A binder for this response regulator transcription factor from Chloroflexota faces a mixed chemical problem. The site combines the edge of a β-strand, whose backbone needs hydrogen-bond partners, with a helix bearing leucines and methionines, and charged residues surround both.

The target sequence is: MRQIKEALPETAVVMLTVRDDDDKLFEALKNGAQGYLLKEIRSQDMLAMLRGVMRGEAALSPALAGRVLTEFRRLSRRGFVKADDDCGLTEREQQVLLKVSEGATDKEIAESLTISLNTVKTHIRNILSKLQVSSRREAAKVAKSKGLV

The starting design, a 74-residue minibinder, is: DFYMVLYAFRLARQIRREEPGATVEVDVFVDDGRTIVRIRVTYPDGTVTDYIFVPVPPDDDGIFFVIIQRYRAN

Modelled complex:
């Protein structure tokens, strides 16, 4: 994808998928995709968006654009937080905390990270301990206020 | 592959409906076991827009790319 865009300047790439998956969305955009559309989009709306891409517009629904903006703000907050201010969370614990802050269930986290449900519960327990909070809701609030996510 | 091809044909039909002065050609290729669909739209001024549908082989999650290229042809 990135190679195609670099070799042909009048070229744009848009991903279409049945999946509503943040990781795939962000990966596609990081690799230079000009848009990310779900396949249930009507062909008239899709054509309008593809035409806009050739004018330099992004092919993203407003809902997906909102998720991209949320991710951008999260990355900006992480850039202002020192490494030693991460409350001692491991890399995996940080990944789990991010999903918790997005409202994911334990089962959704396990599926997303390809780990067992029991492993997710252990990570959450360790996160609560390290953040010195007693609930998942409090962990999400602390993570956002401290820029950990 | 099958889902991508149906999507491509629906898009080609929409293009023909919206741009009756353009010539719309749909070509289906098989390349290394993958189906690739190209919609080639040629306008009266000689401008060509290609919409190329390419499946994502290592991860068959129903994901494909649409590569859009614009150029001038004979």
């Amino acid at each position: 994808m990135r190679q195609i865009k670099e070799a042909l300047p009048e070229t744009a790439v848009v991903m279409l998928t049945v999946r509503d998956d943040d990781d795939k969305l962000f990966e596609a955009l990081k690799n230079g995709a000009q848009g990310y559309l779900l396949k249930e989009i009507r062909s008239q709306d899709m054509l309008a968006m593809l035409r806009g891409v050739m004018r330099g517009e992004a092919a993203l629904s407003p809902a997906l654009a909102g998720r991209v903006l949320t991710e951008f703000r999260r990355l900006s907050r992480r850039g202002f937080v020192k490494a030693d201010d991460d409350c001692g969370l491991t890399e995996r614990e940080q990944q789990v905390l991010l999903k918790v802050s997005e409202g994911a269930t334990d089962k959704e986290i396990a599926e997303s990270l390809t780990i067992s449900l029991n492993t997710v519960k252990t990570h959450i327990r360790n996160i609560l301990s390290k953040l010195q909070v007693s609930s998942r809701r409090e962990a999400a609030k602390v993570a956002k206020s401290k820029g950990l996510v | 592959d099958f889902y991508m091809v149906l999507y491509a044909f629906r898009l080609a039909r929409q293009i023909r409906r919206e741009e009756p002065g353009a010539t719309v050609e749909v070509d289906v290729f098989v390349d290394d076991g993958r189906t690739i669909v190209r919609i080639r739209v040629t306008y009266p001024d000689g401008t060509v827009t290609d919409y190329i549908f390419v499946p994502v082989p290592p991860d068959d999650d129903g994901i494909f790319f649409v590569i859009i290229q614009r150029y001038r042809a004979n």

All structures and outcomes here are predicted by computer, and none has been measured.

The binder's fourth strand pairs with the target backbone from Glu10 to Leu16, while its first helix lies against the target helix around Leu47. Each mutant is made from the best design so far, called the parent, and replaces it only by ranking better. Substituted residues always belong to the binder.

## Mutant 1: position 68

Valine goes in place of Ile68, a fourth-strand residue that pairs with target Ala12 and rests against Leu50 and Met54. Predicted affinity is about the same, so the parent stays. Valine keeps these contacts, suggesting that isoleucine's extra carbon is dispensable.

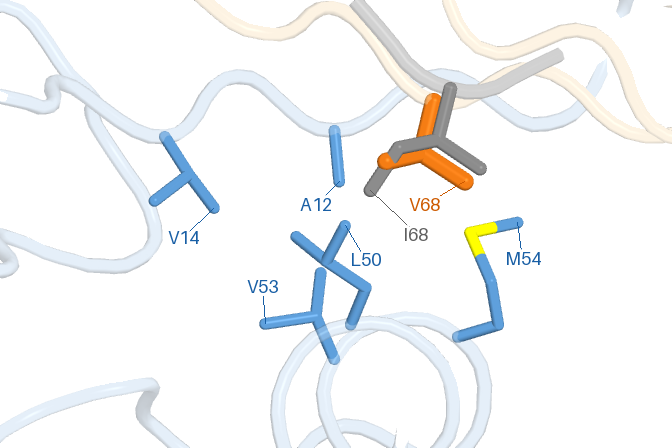
Valine (orange) in place of Ile68 (gray), with target residues including Ala12, Leu50 and Met54 in blue. The close-ups each come from a single predicted structure, whose polar contacts are dashed; the text counts only contacts that most of the models share.

## Mutant 2: positions 7 and 14

The first helix takes histidine in place of Tyr7 and lysine in place of Gln14. Tyr7 touches target Leu16, Lys39 and Met46 and hydrogen-bonds to the Lys39 and Ile41 backbones; Gln14 meets target Ser43, Gln44 and Leu47.

The pair is predicted to be tolerated, but is not kept. Histidine retains only the Lys39 bond and lysine loses Ser43, so the missing contacts may contribute little.

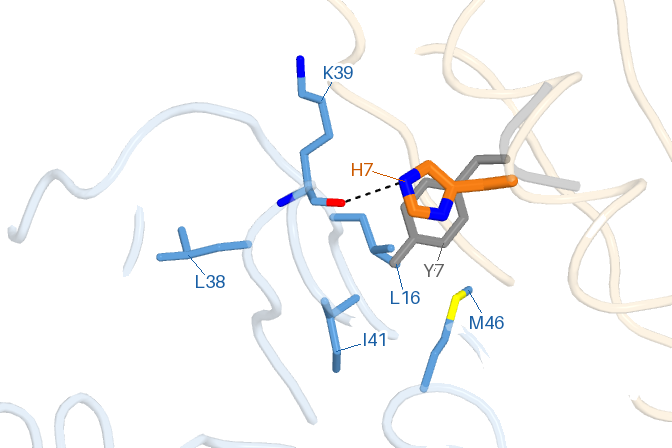
Histidine in place of Tyr7, near target Leu16, Lys39 and Met46.

## Mutant 3: positions 53, 61 and 65

This mutant has methionine in place of Phe53, leucine in place of Asp61 and arginine in place of Phe65. Third-strand Phe53 touches target Met46, loop residue Asp61 grazes target Val18, and fourth-strand Phe65 covers target Met1, Val13 and Met15.

It ranks level with the parent, which remains. Methionine and leucine only brush the target. Arginine still covers Val13 and Met15, probably using its hydrocarbon stem.

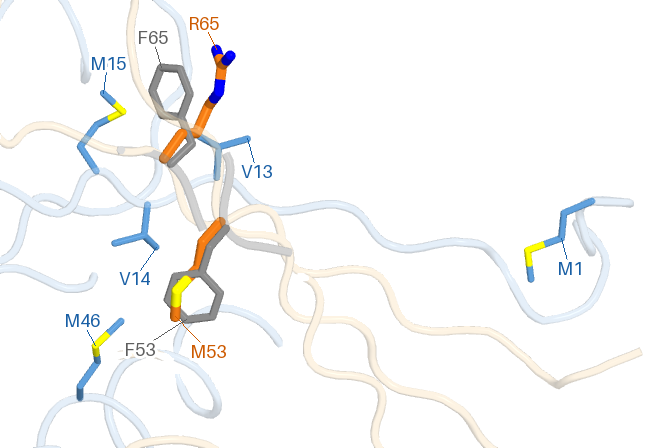
Arginine in place of Phe65 and methionine in place of Phe53, with target Val13, Met15 and Met46.

## Mutant 4: positions 65 and 68

Tyrosines go in place of Phe65, over the target strand, and Ile68, against target Leu50 and Met54. Predicted affinity holds steady, and neither is adopted. They lose target Met1 and Leu50 respectively, although new contacts elsewhere, such as binder Tyr51 with target Leu47, may compensate.

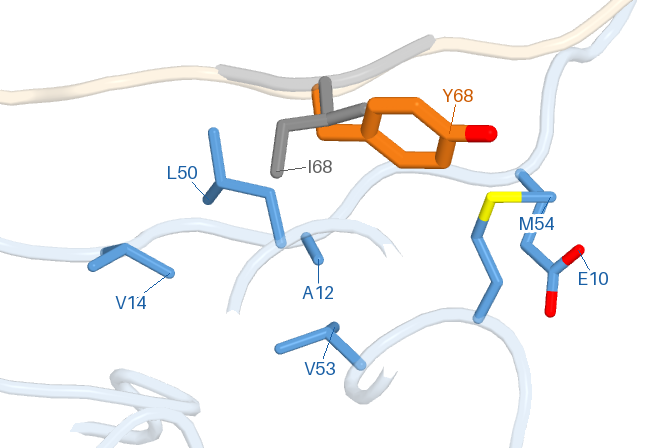
Tyrosine in place of Ile68, beside target Ala12, Leu50 and Met54.

## Mutant 5: positions 18 and 59

Aspartate stands in place of Glu18, a helix residue salt-bridged to target Arg51, and proline in place of Asp59, a loop residue without lasting target contact. The ranking is essentially unchanged, so the parent stays. The shorter acid still reaches Arg51 and proline remains off the interface, which plausibly explains the tie.

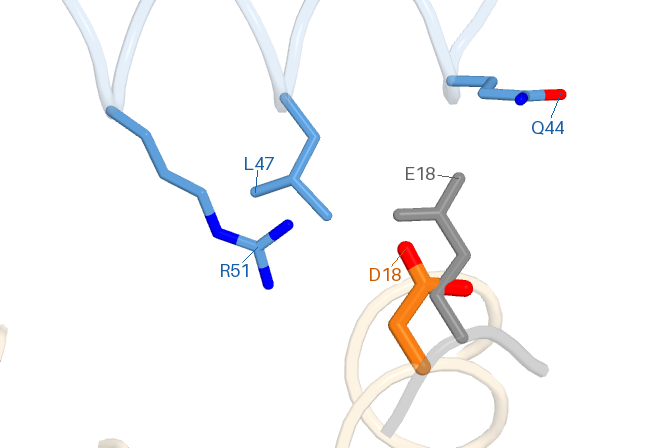
Aspartate in place of Glu18, near target Leu47 and Arg51.

## Mutant 6: position 19

The only substitution is aspartate in place of Glu19, a loop residue that also pairs with target Arg51. Predicted affinity increases, and this becomes the parent.

The salt bridge persists and binder Arg72 gains one with target Glu10, while binder Tyr7 loses some contacts. A shorter acid may sacrifice less flexibility on pairing, but the contacts do not settle the cause.

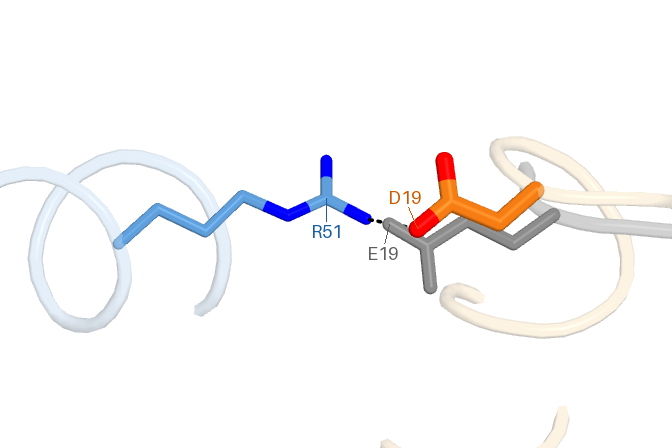
Aspartate in place of Glu19, with target Arg51.

## Mutant 7: position 53

Leucine goes in place of Phe53, which leans on target Met46. The substitution is predicted to be damaging and is dropped. Leucine makes no lasting contact, and binder Tyr7 and Gly62 let go of target Lys39. Since methionine is tolerated here with little contact, those indirect losses may matter more.

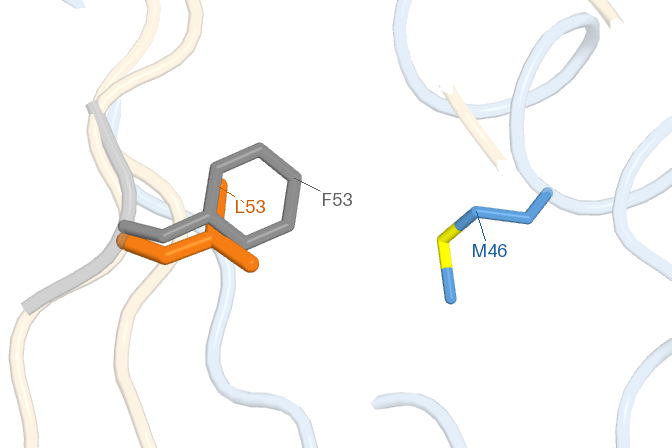
Leucine in place of Phe53, with target Met46.

## Mutant 8: positions 67, 69 and 70

The fourth strand takes tryptophan in place of Ile67, isoleucine in place of Gln69 and aspartate in place of Arg70. Ile67 skims the target strand, Gln69 touches target Thr11, and Arg70 engages target Glu10 and Met54.

Predicted affinity is lower, so the parent stands. Tryptophan reaches target Met1, Ile4, Thr11 and Val13, and isoleucine finds target Leu8. However, both binder positions 70 and 72 lose their salt bridges to Glu10, and placing acid beside acid may outweigh the added packing.

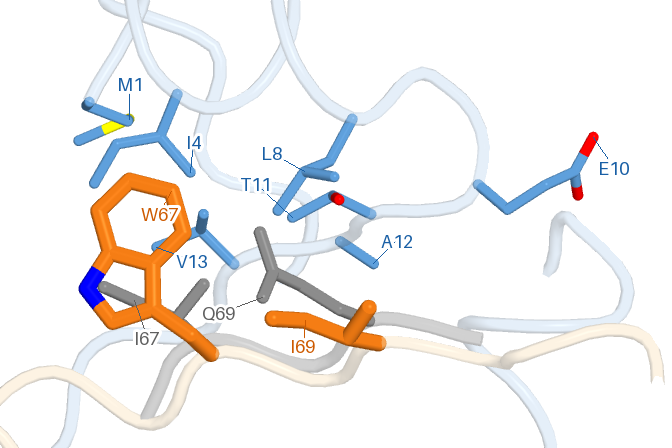
Tryptophan in place of Ile67 and isoleucine in place of Gln69, with target Ile4, Leu8 and Thr11.

## Mutant 9: positions 53, 64 and 68

Methionines go in place of Phe53 and Ile68, which touch target Met46 and Met54 respectively, with tyrosine in place of Phe64, which meets target Leu16 and Lys39. The set is predicted to be tolerated and is not carried forward.

Binder Met68 adds target Leu50 and Val53, while Met53 disengages and Tyr64 keeps only its backbone bond to target Leu16, alongside the Lys39 contact. Gains and losses may cancel.

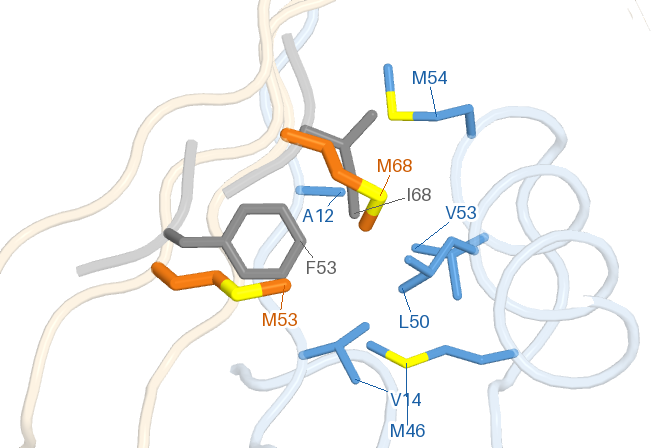
Methionines in place of Ile68 and Phe53, near target Met46, Leu50 and Met54.

## Mutant 10: positions 18, 65 and 69

Here lysine is in place of Glu18, leucine in place of Phe65 and valine in place of Gln69. Their main target partners in the parent are, in order, Arg51, the Val13–Met15 patch and Thr11.

The mutant ranks worse and is discarded. Leucine keeps its contacts, valine hardly reaches Thr11, and lysine touches target Leu47 without the Arg51 bridge. Charge reversal is a likely cause, though it is not isolated.

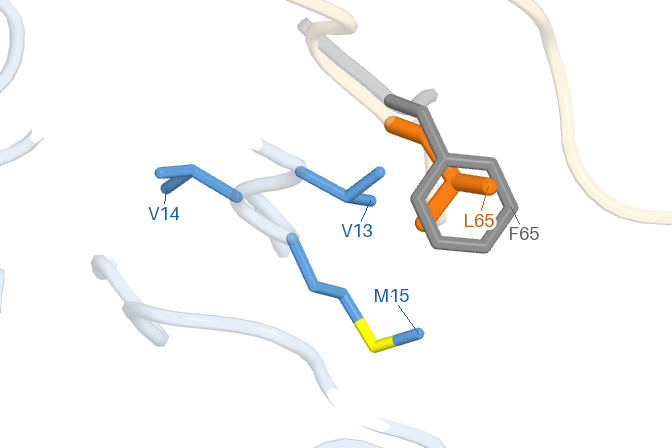
Leucine in place of Phe65, with target Val13 and Met15.

## Mutant 11: positions 7, 10 and 65

This mutant carries tryptophan in place of Tyr7, serine in place of Arg10 and tyrosine in place of Phe65. Tyr7 bonds to target Lys39, Arg10 grazes target Ile41 and Ser43, and Phe65 covers target Val13 and Met15.

Predicted affinity is similar, and the parent remains. Tryptophan spreads across target Leu16, Lys39, Ile41 and Met46 but loses the hydrogen bond, serine stays marginal, and tyrosine adds target Met1. Broader contact alone seems insufficient.

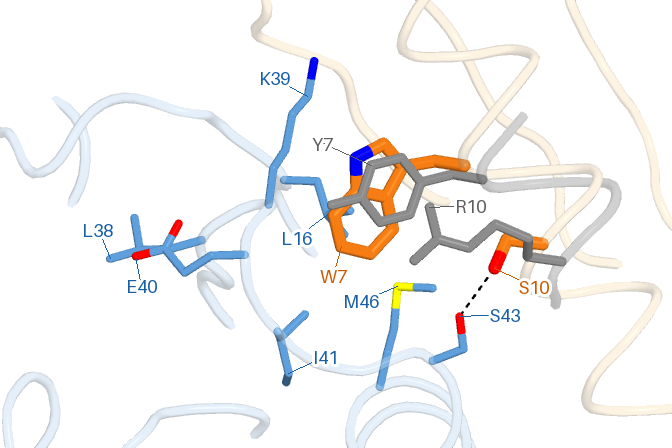
Tryptophan in place of Tyr7 and serine in place of Arg10, near target Lys39, Ile41 and Ser43.

## Mutant 12: positions 64 and 70

Leucines go in place of Phe64, against target Leu16 and Lys39, and Arg70, which salt-bridges target Glu10 and bonds to the Met54 backbone. Together they are predicted to stabilize the complex, and both are kept.

Binder Leu64 preserves the old contacts, while Leu70 retains only packing against Met54 in this model. Compact nonpolar groups may fit more easily, but no new contact explains the gain.

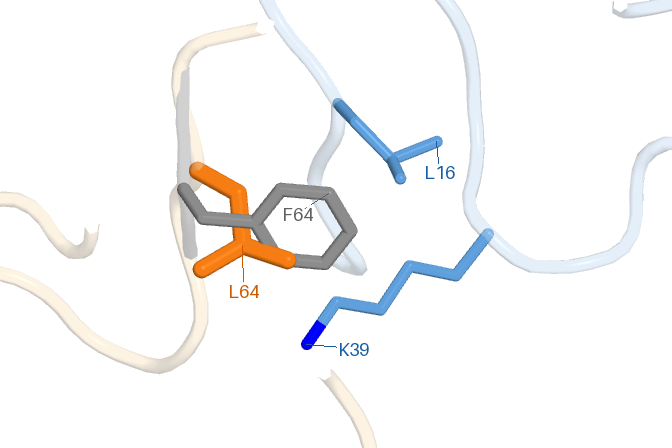
Leucine in place of Phe64, beside target Leu16 and Lys39.

## Mutant 13: positions 61 and 63

Lysine comes in place of Asp61, currently free of the target, and glutamate in place of Ile63, which starts the fourth strand against target Met15 and Thr17. Predicted affinity is higher, giving a new parent.

Glutamate hydrogen-bonds to Thr17 and forms salt bridges with target Arg19 and Lys24. Matching this basic patch probably outweighs having the new lysine near Arg19.

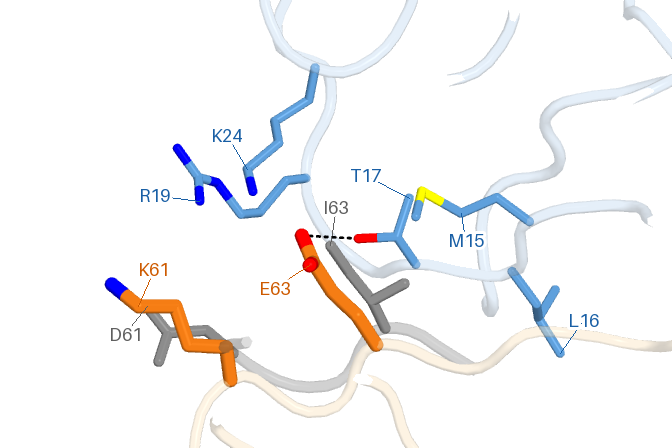
Glutamate in place of Ile63 and lysine in place of Asp61, with target Thr17, Arg19 and Lys24.

## Mutant 14: positions 61, 64 and 70

Starting residues return: aspartate in place of Lys61, phenylalanine in place of Leu64 and arginine in place of Leu70. Lys61 lies near target Arg19, Leu64 touches target Leu16 and Lys39, and Leu70 meets target Glu10 and Met54.

Predicted affinity decreases, so the parent is retained. Salt bridges form to Arg19 and Glu10, but phenylalanine misses Lys39. The result fits a preference for the leucine pair, and suggests that salt bridges need not repay the cost of displacing water.

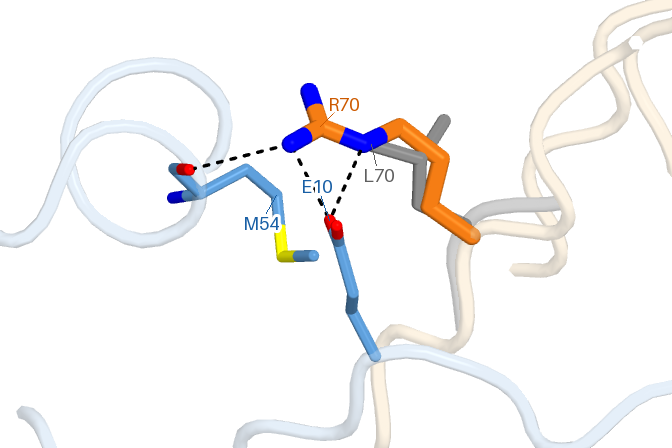
Arginine in place of Leu70, with target Glu10 and Met54.

## Mutant 15: positions 62, 63 and 68

Aspartate goes in place of Gly62, tryptophan in place of Glu63 and methionine in place of Ile68. The Gly62 backbone bonds to target Lys39, Glu63 bridges target Arg19 and Lys24, and Ile68 pairs with target Ala12.

This mutant ranks far worse and is rejected. The binder shifts: aspartate takes over Lys24, tryptophan displaces binder Leu64 as the backbone partner of target Leu16, and methionine moves to target Thr11. The strand appears to slip out of register. Methionine at 68 is tolerated in mutant 9, so suspicion falls on the other substitutions.

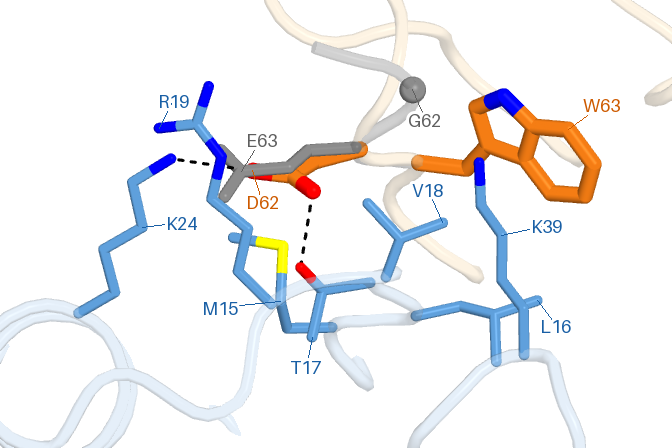
Tryptophan in place of Glu63 and aspartate in place of Gly62, near target Leu16, Lys24 and Lys39.

## Mutant 16: positions 54, 66 and 68

The substitutions are glutamate in place of Val54, isoleucine in place of Val66 and valine in place of Ile68. Val54 is off the interface, Val66 pairs with target Val14 and touches Leu16, and Ile68 contacts target Leu50, Val53 and Met54.

The combination is predicted to be advantageous and becomes the parent. Isoleucine additionally reaches Leu50, valine gives up Val53, and glutamate makes no lasting contact. Fuller hydrophobic packing at 66 is a plausible, unproven explanation.

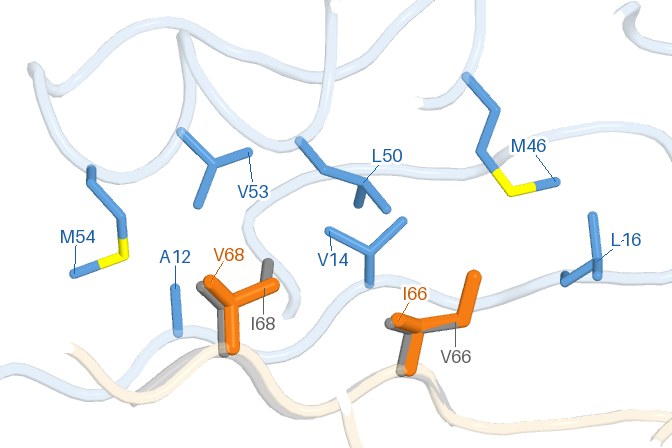
Valine in place of Ile68 and isoleucine in place of Val66, with target Leu16, Leu50 and Met54.

## Mutant 17: positions 11, 61 and 69

Isoleucine is in place of Leu11, alanine in place of Lys61 and lysine in place of Gln69. Helical Leu11 sits against target Met46 and Leu47, Lys61 brushes target Val18 and Arg19, and Gln69 touches target Thr11.

These changes are predicted to destabilize the complex, and none is kept. Isoleucine trades Leu47 for target Ser43, alanine makes no steady contact, and lysine adds target Pro9. A β-branched residue may suit the helix and its greasy partner less well, though the other substitutions could contribute.

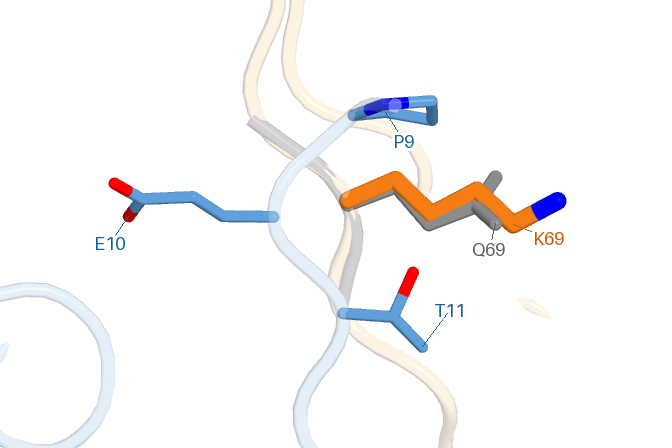
Lysine in place of Gln69, beside target Pro9, Glu10 and Thr11.

## Mutant 18: positions 3, 7 and 62

Phenylalanine goes in place of Tyr3, asparagine in place of Tyr7 and glutamate in place of Gly62. Tyr3, in the first helix, grazes target Lys39; Tyr7 and Gly62 hydrogen-bond to it, and Tyr7 also touches target Leu16.

Predicted affinity increases, and all three are adopted. Phenylalanine settles against target Leu16, Thr17, Val18 and Lys39, asparagine keeps only Leu16, and glutamate pairs backbone to backbone with Val18. A smaller residue at 7 may make room for the ring, while the extended strand pairing may also help.

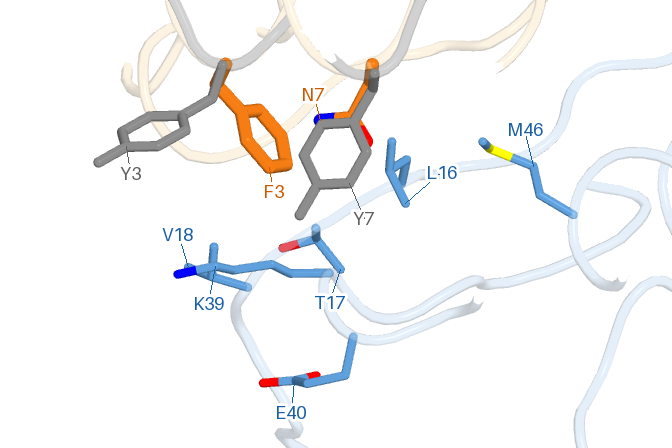
Asparagine in place of Tyr7 and phenylalanine in place of Tyr3, with target Leu16, Val18 and Lys39.

## Mutant 19: position 62

Glutamine stands in place of Glu62, which pairs with and lies against target Val18. Predicted affinity is essentially unchanged, so glutamate stays. Glutamine makes the same contacts, implying that charge matters little here.

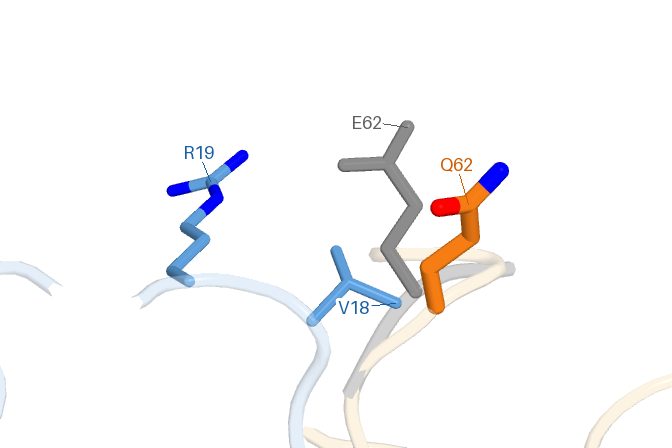
Glutamine in place of Glu62, near target Val18 and Arg19.

## What this target wants

The best design is mutant 18, which ranks far better than the start and has a confidently predicted interface.

Its sequence is: DFFMVLNAFRLARQIRREDPGATVEVDVFVDDGRTIVRIRVTYPDGTVTDYIFEPVPPDDKEELFIIVQLYRAN

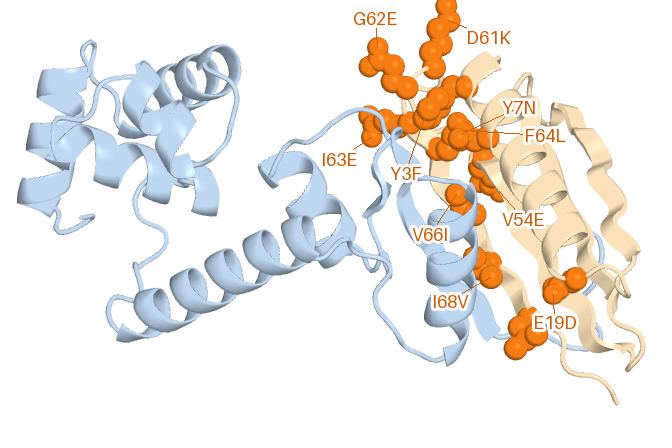
The final complex, with the target pale blue, the binder pale orange and side chains that differ from the start as orange spheres.

The predictions favor a binder that extends the target's sheet, with positions 62, 64, 66, 68 and 70 pairing with target Val18, Leu16, Val14, Ala12 and Glu10. From 64 to 70, these positions suit aliphatic side chains that cover target Leu16, Leu50 and Met54. Position 65, on the opposite face, is more permissive. In the binder helix, the favored arrangement has phenylalanine at 3, a smaller residue at 7 and leucine at 11 against target Met46 and Leu47.

Around this core, the predictions favor acids at binder positions 18 and 19, facing target Arg51, and at 63, facing target Arg19 and Lys24. Most of these preferences come from grouped substitutions, so individual credit is uncertain. With that caution, the predictions argue against a positive charge at 18, an acid at 70, leucine at 53, and especially changes around 62 and 63 that pull the strand out of register.